# Mutating a nanobody against a nitrogenase-associated protein

The starting design was a 123-residue nanobody (VHH) that sat with its CDR3 across a patch of loops and helices on a nitrogenase-associated protein from Pseudomonadota. All structures and binding outcomes here were computed rather than measured.

Target sequence: MSSVIFYEKPGCTGNARQKALLREAGHEVEARNLLVHPWTAGALRSFFGGRPVAEWFNTSAPRIKSGEVSPQTLDEAAALALMLAEPLLIRRPLIECDGRRECGFDAAIERWLAVAQPAGDREGCPRNGAHAAHEPHACPSPASPAAGAA

Starting nanobody: EVQLVESGGGLVQPGGSLRLSCAASGFTSYLRVMGWFRQAPGQEREFVALIIRSDGRTDYSDSARGRFTISRDNAKNTVYLQMNSLKPEDTGVYFCAANDGEADTDEVFYLYWGQGTQVTVSS

Co-folded model of the target and the binder:
């Protein structure tokens, strides 16, 4: 069991699913509201690592969908300034566990936190609760990786 | 261009039921999420329910959970809101909304809106 700090947007169904997957994998999840957290540029920057600046953004955000904000044109300082002013622009979730900070919830994050990949439809309907045998995030062999749904 | 048309509103007594429909037309193949919001007189518009078109996952506001059911018929590009055990507090204009991105209860993510249908719960 490890403690995961999970920065989310309340109302986002993707974040709700990701929290459930982390808890199913055995983590104790402490959720925090990303939109009201008192970010500094340095604290926020620490979640993005070596990723290109364009990958720091929530591409579903209205101002990005409309073209008002074009992440591809921004340097680091401009990106962080925009995100501090409008946290809805920040790619979610932001995750901290064991001193490591990451953004997003992709295959690399799933491997890091030992989250079982869905066996069937990644975005589709899960099979029932047969995932209880999921491998913990600390590297033991799984008994049976089972699908989740979305 | 997407157009959303609601129907099924009306006057109903407390404890009654209504079924709202929202038909989507136009270039609907990229729509990912459809949902319902409502607005009572003098109030801000509030989230009621959403459904993800590809897999049928849903979310509900606290006031709707347990009483309302959202469902979909992708062949007709239509979503439905079955409203049971209606209360006077449910009175308002119900709007259908849709977007092609994040499934979220916040209305800022919804690109397309219908004109609304009136639901009145009164004895």
């Amino acid at each position: 069991m490890s403690s995961v700090i999970f920065y989310e947007k309340p109302g986002c169904t993707g974040n709700a699913r990701q929290k459930a997957l982390l808890r199913e994998a055995g983590h104790e999840v402490e959720a925090r509201n990303l939109l009201v957290h008192p970010w500094t540029a340095g604290a926020l920057r620490s979640f993005f690592g070596g990723r290109p600046v364009a990958e720091w953004f929530n591409t579903s955000a209205p101002r990005i969908k409309s073209g008002e904000v074009s992440p591809q044109t921004l340097d680091e300082a401009a990106a962080l300034a925009l995100m501090l002013a409008e946290p809805l622009l920040i790619r979610r979730p932001l995750i901290e566990c064991d001193g490591r900070r990451e953004c997003g919830f992709d295959a690399a994050i799933e491997r890091w936190l030992a989250v079982a990949q869905p066996a069937g439809d990644r975005e589709g309907c899960p099979r029932n609760g047969a995932h209880a045998a999921h491998e913990p995030h600390a590297c033991p062999s799984p008994a049976s990786p089972a699908a989740g749904a979305a | 261009e997407v157009q959303l048309v609601e129907s099924g509103g009306g006057l109903v007594q407390p404890g009654g039921s209504l079924r709202l429909s929202c038909a989507a037309s136009g270039f609907t193949s990229y729509l990912r999420v459809m949902g319902w919001f409502r607005q009572a007189p003098g109030q801000e518009r509030e989230f009621v329910a959403l459904i993800i078109r590809s897999d049928g996952r849903t979310d509900y506001s606290d006031s709707a959970r347990g009483r309302f059911t959202i469902s979909r018929d992708n062949a007709k590009n239509t979503v439905y809101l079955q409203m049971n055990s209606l209360k006077p507090e449910d009175t308002g204009v119900y709007f259908c909304a849709a977007n092609d991105g994040e499934a979220d209860t916040d209305e800022v993510f919804y690109l397309y809106w219908g004109q609304g249908t009136q639901v009145t719960v009164s004895s």

Numbering is sequential along each chain, with no antibody scheme. In CDR3, D100 formed a salt bridge with target K65, E102 with target R92, and both D104 and D106 with target K9. The backbones of A103 and T105 hydrogen-bonded to the target backbone at T13 and G11, respectively, while F109 rested against target K9, S60, P62 and L88. In CDR2, R57 lay near target R17, another positive charge.

## D104E and F109D

The first mutant combined D104E and F109D in CDR3 and ranked far lower than the starting design, which remained the incumbent (the best so far). It could not be placed reliably on the target. Lengthening D104 may have disturbed its fit against target K9 and C12, while F109D replaced a packing ring with a small acid. Their effects could not be separated.

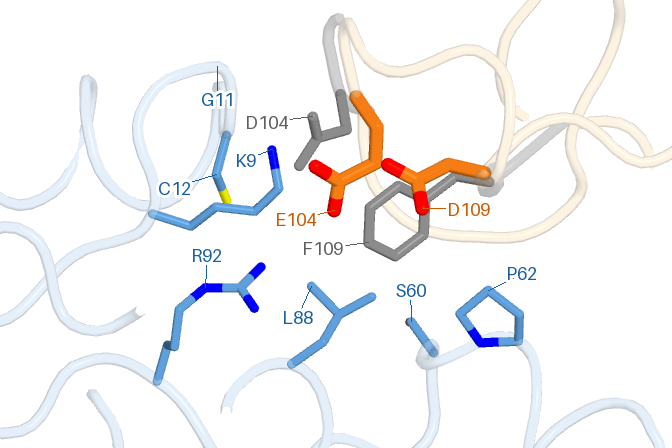
D104E and F109D overlaid on the earlier pose near target K9, C12, P62 and L88, with old side chains gray, new ones orange and target residues blue. These views use one predicted model apiece and draw its polar contacts as dashes; only those that persist from model to model count as bonds in the text.

## D100E and F109R

Pairing D100E with F109R, both in CDR3, gave a much poorer predicted binder. No dependable pose emerged. Glutamate kept the charge that had paired with target K65, whereas arginine put a positive charge where phenylalanine had touched target K9. Repulsion was plausible, but neither mutation was tested alone.

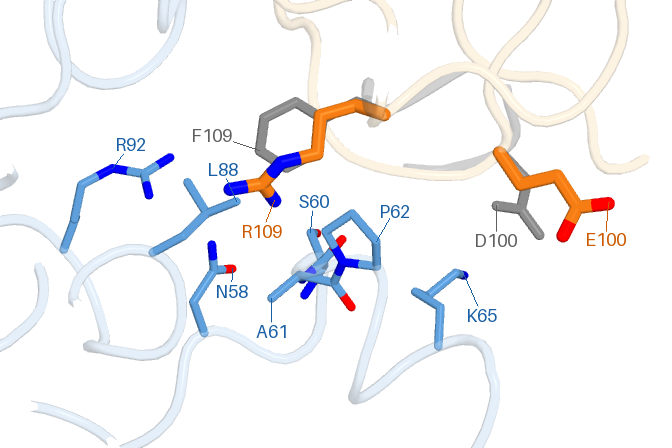
D100E and F109R on the earlier pose, with target S60, P62, K65 and L88.

## D104K

On its own, the CDR3 mutation D104K was predicted to weaken binding greatly. The aspartate had touched target C12 and formed a salt bridge with target K9, so lysine presumably turned an attraction into a repulsion. The mutant's placement was too uncertain to confirm this.

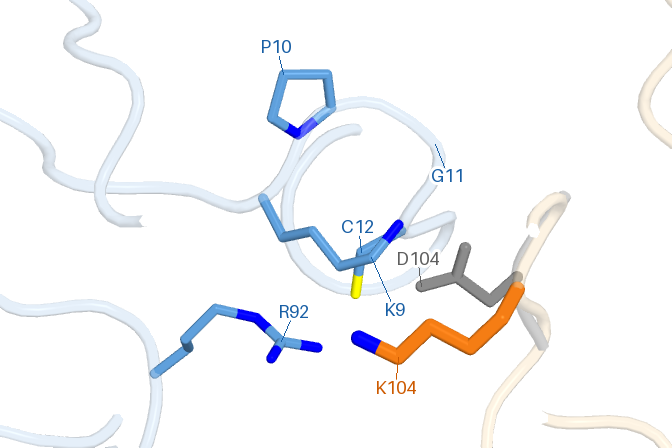
D104K superimposed on the earlier pose beside target K9, C12 and R92.

## N99D

With N99D in CDR3, predicted affinity increased sharply, and this mutant became the incumbent. The asparagine had made no consistent target contact, but the similarly sized aspartate formed a salt bridge with K65 on a target helix. The pose also shifted, bringing binder R57 against target R17. The gain probably came from giving the lysine an oppositely charged partner without adding bulk, although the repositioning may have contributed.

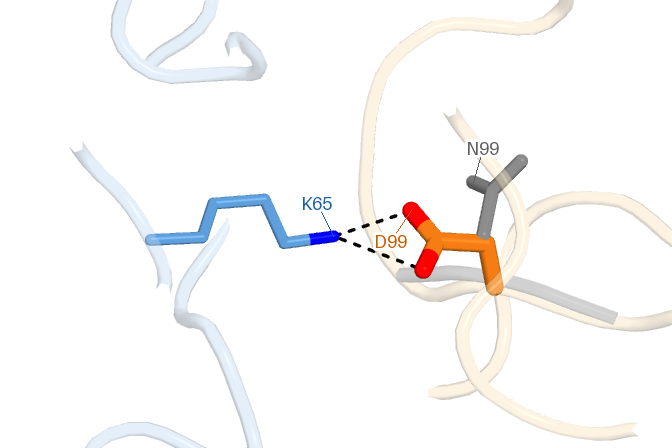
N99D beside target K65, with the old binder laid onto the new pose.

## S54I and E102Q

The mutant carrying S54I in CDR2 and E102Q in CDR3 ranked far below the incumbent. Position 54 had no stable contact before or after. In a shifted pose, Q102 still touched target C12 and kept a backbone hydrogen bond with target S60, but the hydrogen bond to target N58 disappeared and the salt bridge with target R92 became a hydrogen bond. Losing the charge was the likelier cause, though S54I could not be excluded.

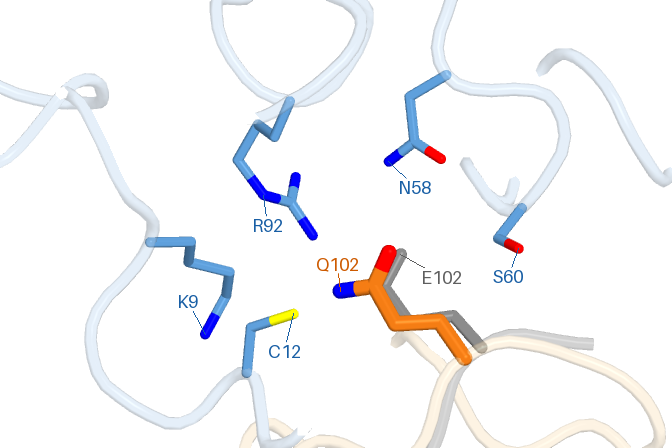
E102Q among target C12, N58, S60 and R92.

## Y30S and D100W

Together, Y30S in CDR1 and D100W in CDR3 made a better predicted binder, and both were carried forward. Neither residue at position 30 engaged the target steadily. W100 traded the salt bridge with target K65 for packing against it, and as the pose moved, binder F109 gained a backbone hydrogen bond with that lysine. With binder D99 already supplying a negative charge, a broad ring may have been a better use of position 100, but its share of the gain was not isolated.

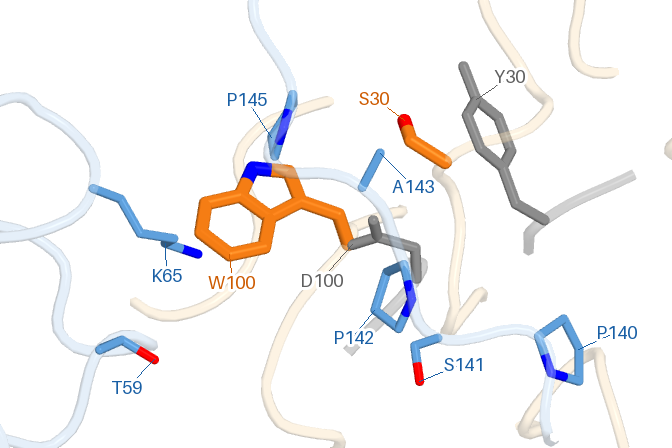
Y30S and D100W, shown with target T59, K65 and P140 to A143.

## D104A and V108T

Predicted affinity decreased steeply when D104A and V108T were made in CDR3. The mutant had no trustworthy pose. Alanine removed the acid facing target K9, and threonine added a hydroxyl where valine had made a nonpolar contact with target P62. Either could have hurt.

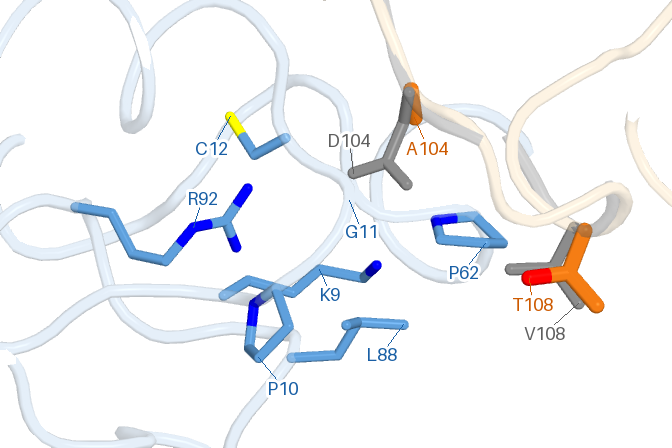
D104A and V108T mapped onto the earlier pose, near target K9, C12 and P62.

## D104Y

D104Y, in CDR3, ranked far lower than the incumbent. Its position on the target was unresolved, but a bulky neutral ring could not reproduce aspartate's salt bridge with target K9, and it may have crowded the target loop around C12.

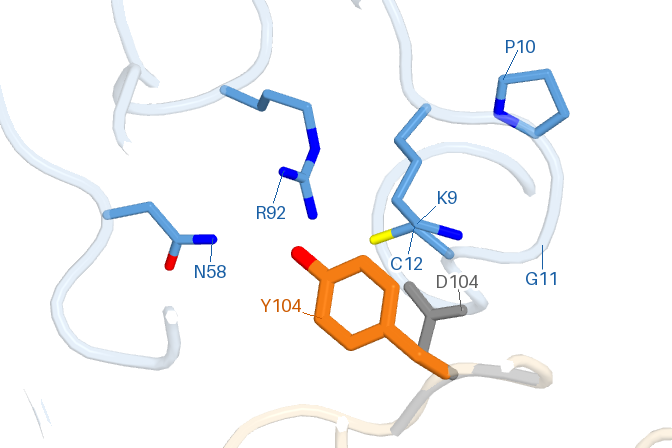
D104Y on the earlier pose, alongside target K9 to C12 and R92.

## R57Y

The CDR2 mutation R57Y was predicted to strengthen binding and joined the incumbent. Arginine had pressed against target R17 despite their matching charges. Tyrosine kept that contact and also lay against target T13, while nearby binder D55 gained a salt bridge with R17. The neutral ring probably relieved repulsion while still covering this helical surface.

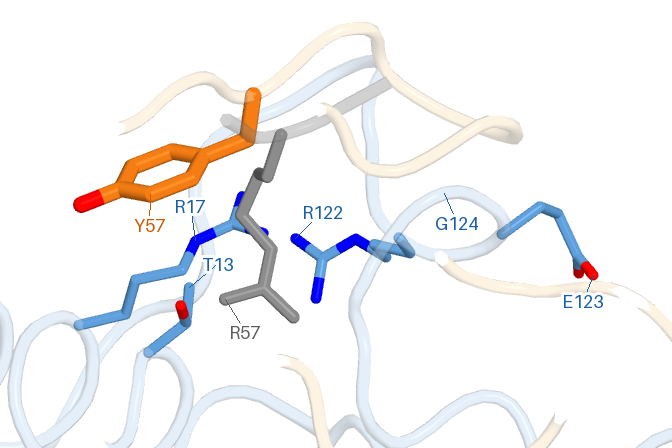
R57Y with target T13, R17 and R122 to G124.

## D55L

Also in CDR2, D55L produced a far poorer predicted binder. The salt bridge with target R17 was lost, the nanobody shifted, and leucine met target D121 instead. A hydrocarbon side chain against an acidic residue was apparently little compensation for the charge pair.

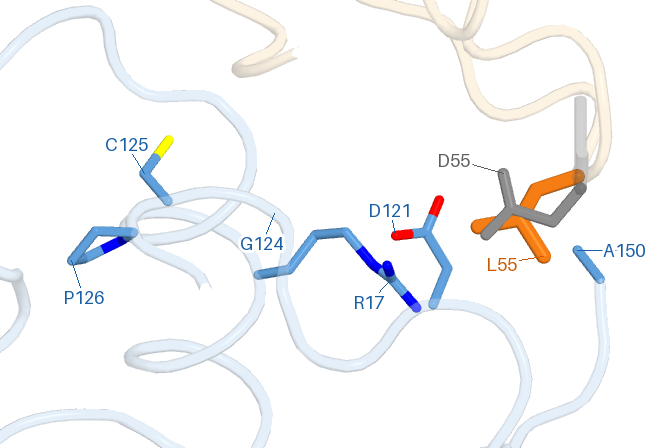
D55L with target R17, D121 and G124 to P126.

## Y57D

Y57D in CDR2 ranked lower, so tyrosine stayed. An acid might seem a natural partner for target R17, but D57 made no lasting target contact. The ring's packing against target T13 and R17 vanished, and in the altered pose binder A103 also lost its packing with T13. This suggested that the position needed reach and surface as well as freedom from repulsion.

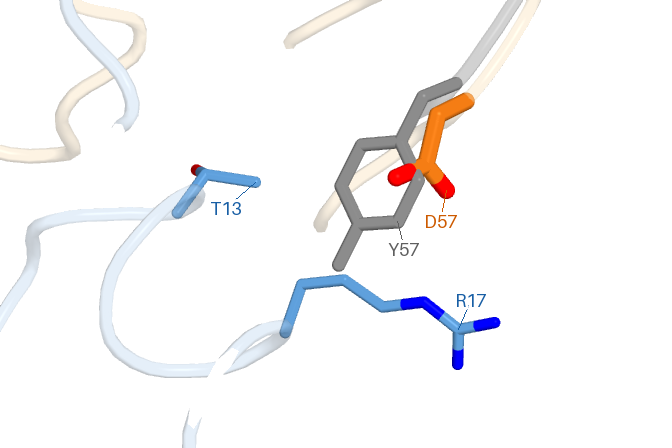
Y57D shown with target T13 and R17.

## E102V

The CDR3 mutation E102V caused a large decrease in predicted affinity. In a changed pose, valine touched target S60 and kept the backbone hydrogen bond there, but lost glutamate's contacts with target C12, N58 and R92. As the E102Q mutant had hinted, this site seemed to need a long side chain with a negative tip.

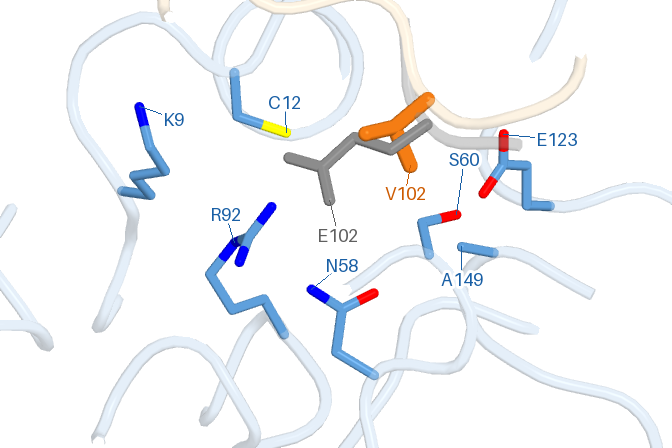
E102V amid target C12, N58, S60 and R92.

## F109L

F109L in CDR3 was a poorer predicted binder than the incumbent. Leucine retained the contact with target S60 and the backbone hydrogen bond with target K65, but no longer reached target K9, P62 or L88. As the pose shifted, binder E102 and D104 both came away from target C12, and E102 lost its bond to target N58. The larger, flat ring probably helped seat the whole loop.

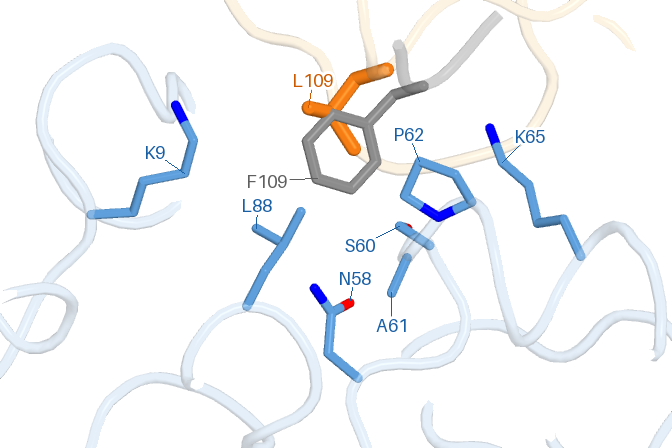
F109L with target K9, S60, P62, K65 and L88.

## R32Y and A103I

Combining R32Y in CDR1 with A103I in CDR3 was predicted to weaken binding severely. No reliable placement was found. R32 had lacked a regular target contact, whereas A103 had nestled against target T13 and made backbone hydrogen bonds with it. Branched isoleucine may have obstructed that close approach, though R32Y could have acted indirectly.

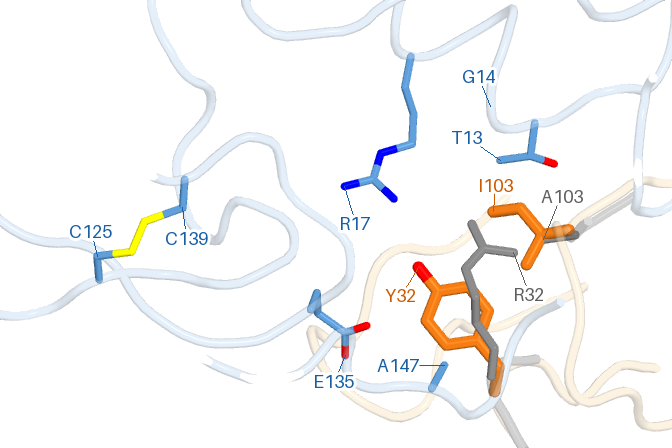
R32Y and A103I, with target residues including T13, G14 and R17.

## A103N

The single CDR3 mutant A103N ranked much lower. The pose moved, yet asparagine kept alanine's packing and backbone hydrogen bonds with target T13, so the contacts did not explain the loss. A preference for a small side chain would fit both mutants at this position, but that remained a guess.

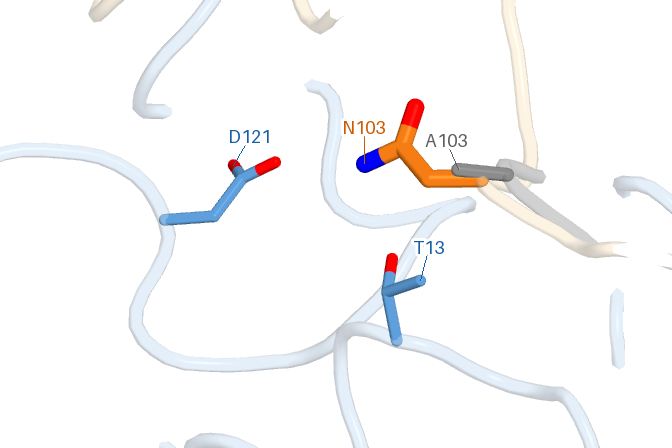
A103N with target T13 and D121.

## W100D and F109Y

With W100D and F109Y in CDR3, predicted affinity fell a long way. D100 regained its salt bridge with target K65 in place of the tryptophan packing. Y109 still touched target K9 and L88 but lost S60, P62 and the backbone bond with K65. In the shifted pose, binder E102 also lost its contacts with target C12, N58 and S60. The added hydroxyl may have unseated the loop, although removing tryptophan could also have mattered.

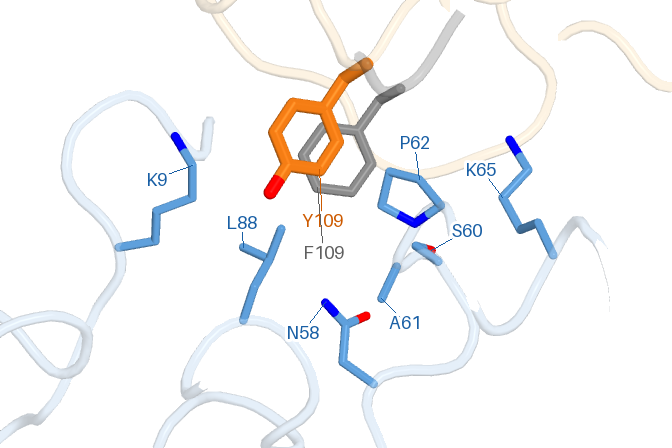
F109Y with target K9, S60, P62, K65 and L88.

## L50Y

L50Y in CDR2 made a much poorer predicted binder. Leucine had only grazed target T13, and the mutant could not be positioned with confidence. So slight a contact explained little, though the larger ring may have crowded the target or the nanobody's own loops.

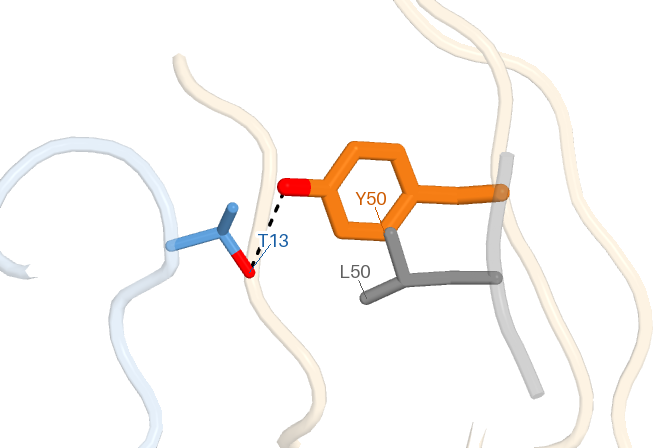
L50Y overlaid on the earlier pose near target T13.

## S30L and D104L

The pair S30L in CDR1 and D104L in CDR3 ranked far beneath the incumbent. Its pose was uncertain. S30 had made no persistent target contact, while leucine at 104 offered roughly aspartate's shape without the charge for target K9. That loss fitted the other D104 mutants, although S30L was not tested separately.

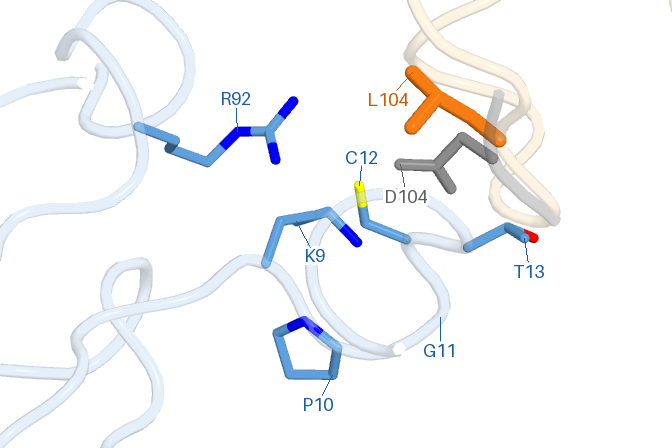
D104L on the earlier pose, beside target K9, C12 and R92.

## The design with Y30S, R57Y, N99D and D100W

The best design overall carried Y30S, R57Y, N99D and D100W. It ranked far higher than the start, and its interface was predicted with confidence.

Final nanobody: EVQLVESGGGLVQPGGSLRLSCAASGFTSSLRVMGWFRQAPGQEREFVALIIRSDGYTDYSDSARGRFTISRDNAKNTVYLQMNSLKPEDTGVYFCAADWGEADTDEVFYLYWGQGTQVTVSS

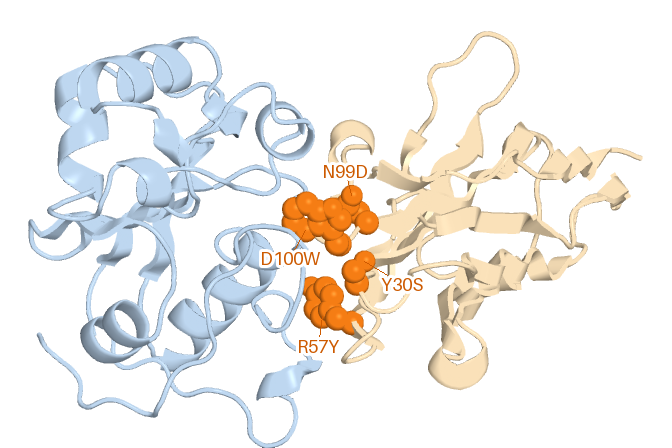
The whole final complex, with the target pale blue, the binder pale orange and side chains that differ from the start as orange spheres.

## What this target wants from a binder

The predictions favored acids facing the target's basic residues: binder D55 with R17, D99 with K65, E102 with R92 and D104 with K9. Every mutant that replaced D55, E102 or D104 ranked far lower, though several carried a second mutation.

They also favored aromatic packing beside those charge pairs, with binder Y57 against target T13 and R17, and binder F109 against target K9, S60, P62 and L88. Binder W100, which arrived together with Y30S, lay against target K65, as did binder L111. Small A103 and its neighbor T105 held the CDR3 backbone to target T13 and G11, and nonpolar V108 covered target P62.

The predictions argued against neutralizing or reversing the paired acids, putting arginine or aspartate at binder position 57, and adding bulk at positions 50 or 103. At binder position 109 they favored keeping phenylalanine, since even leucine ranked lower and every double mutant with a polar or charged residue there ranked far lower.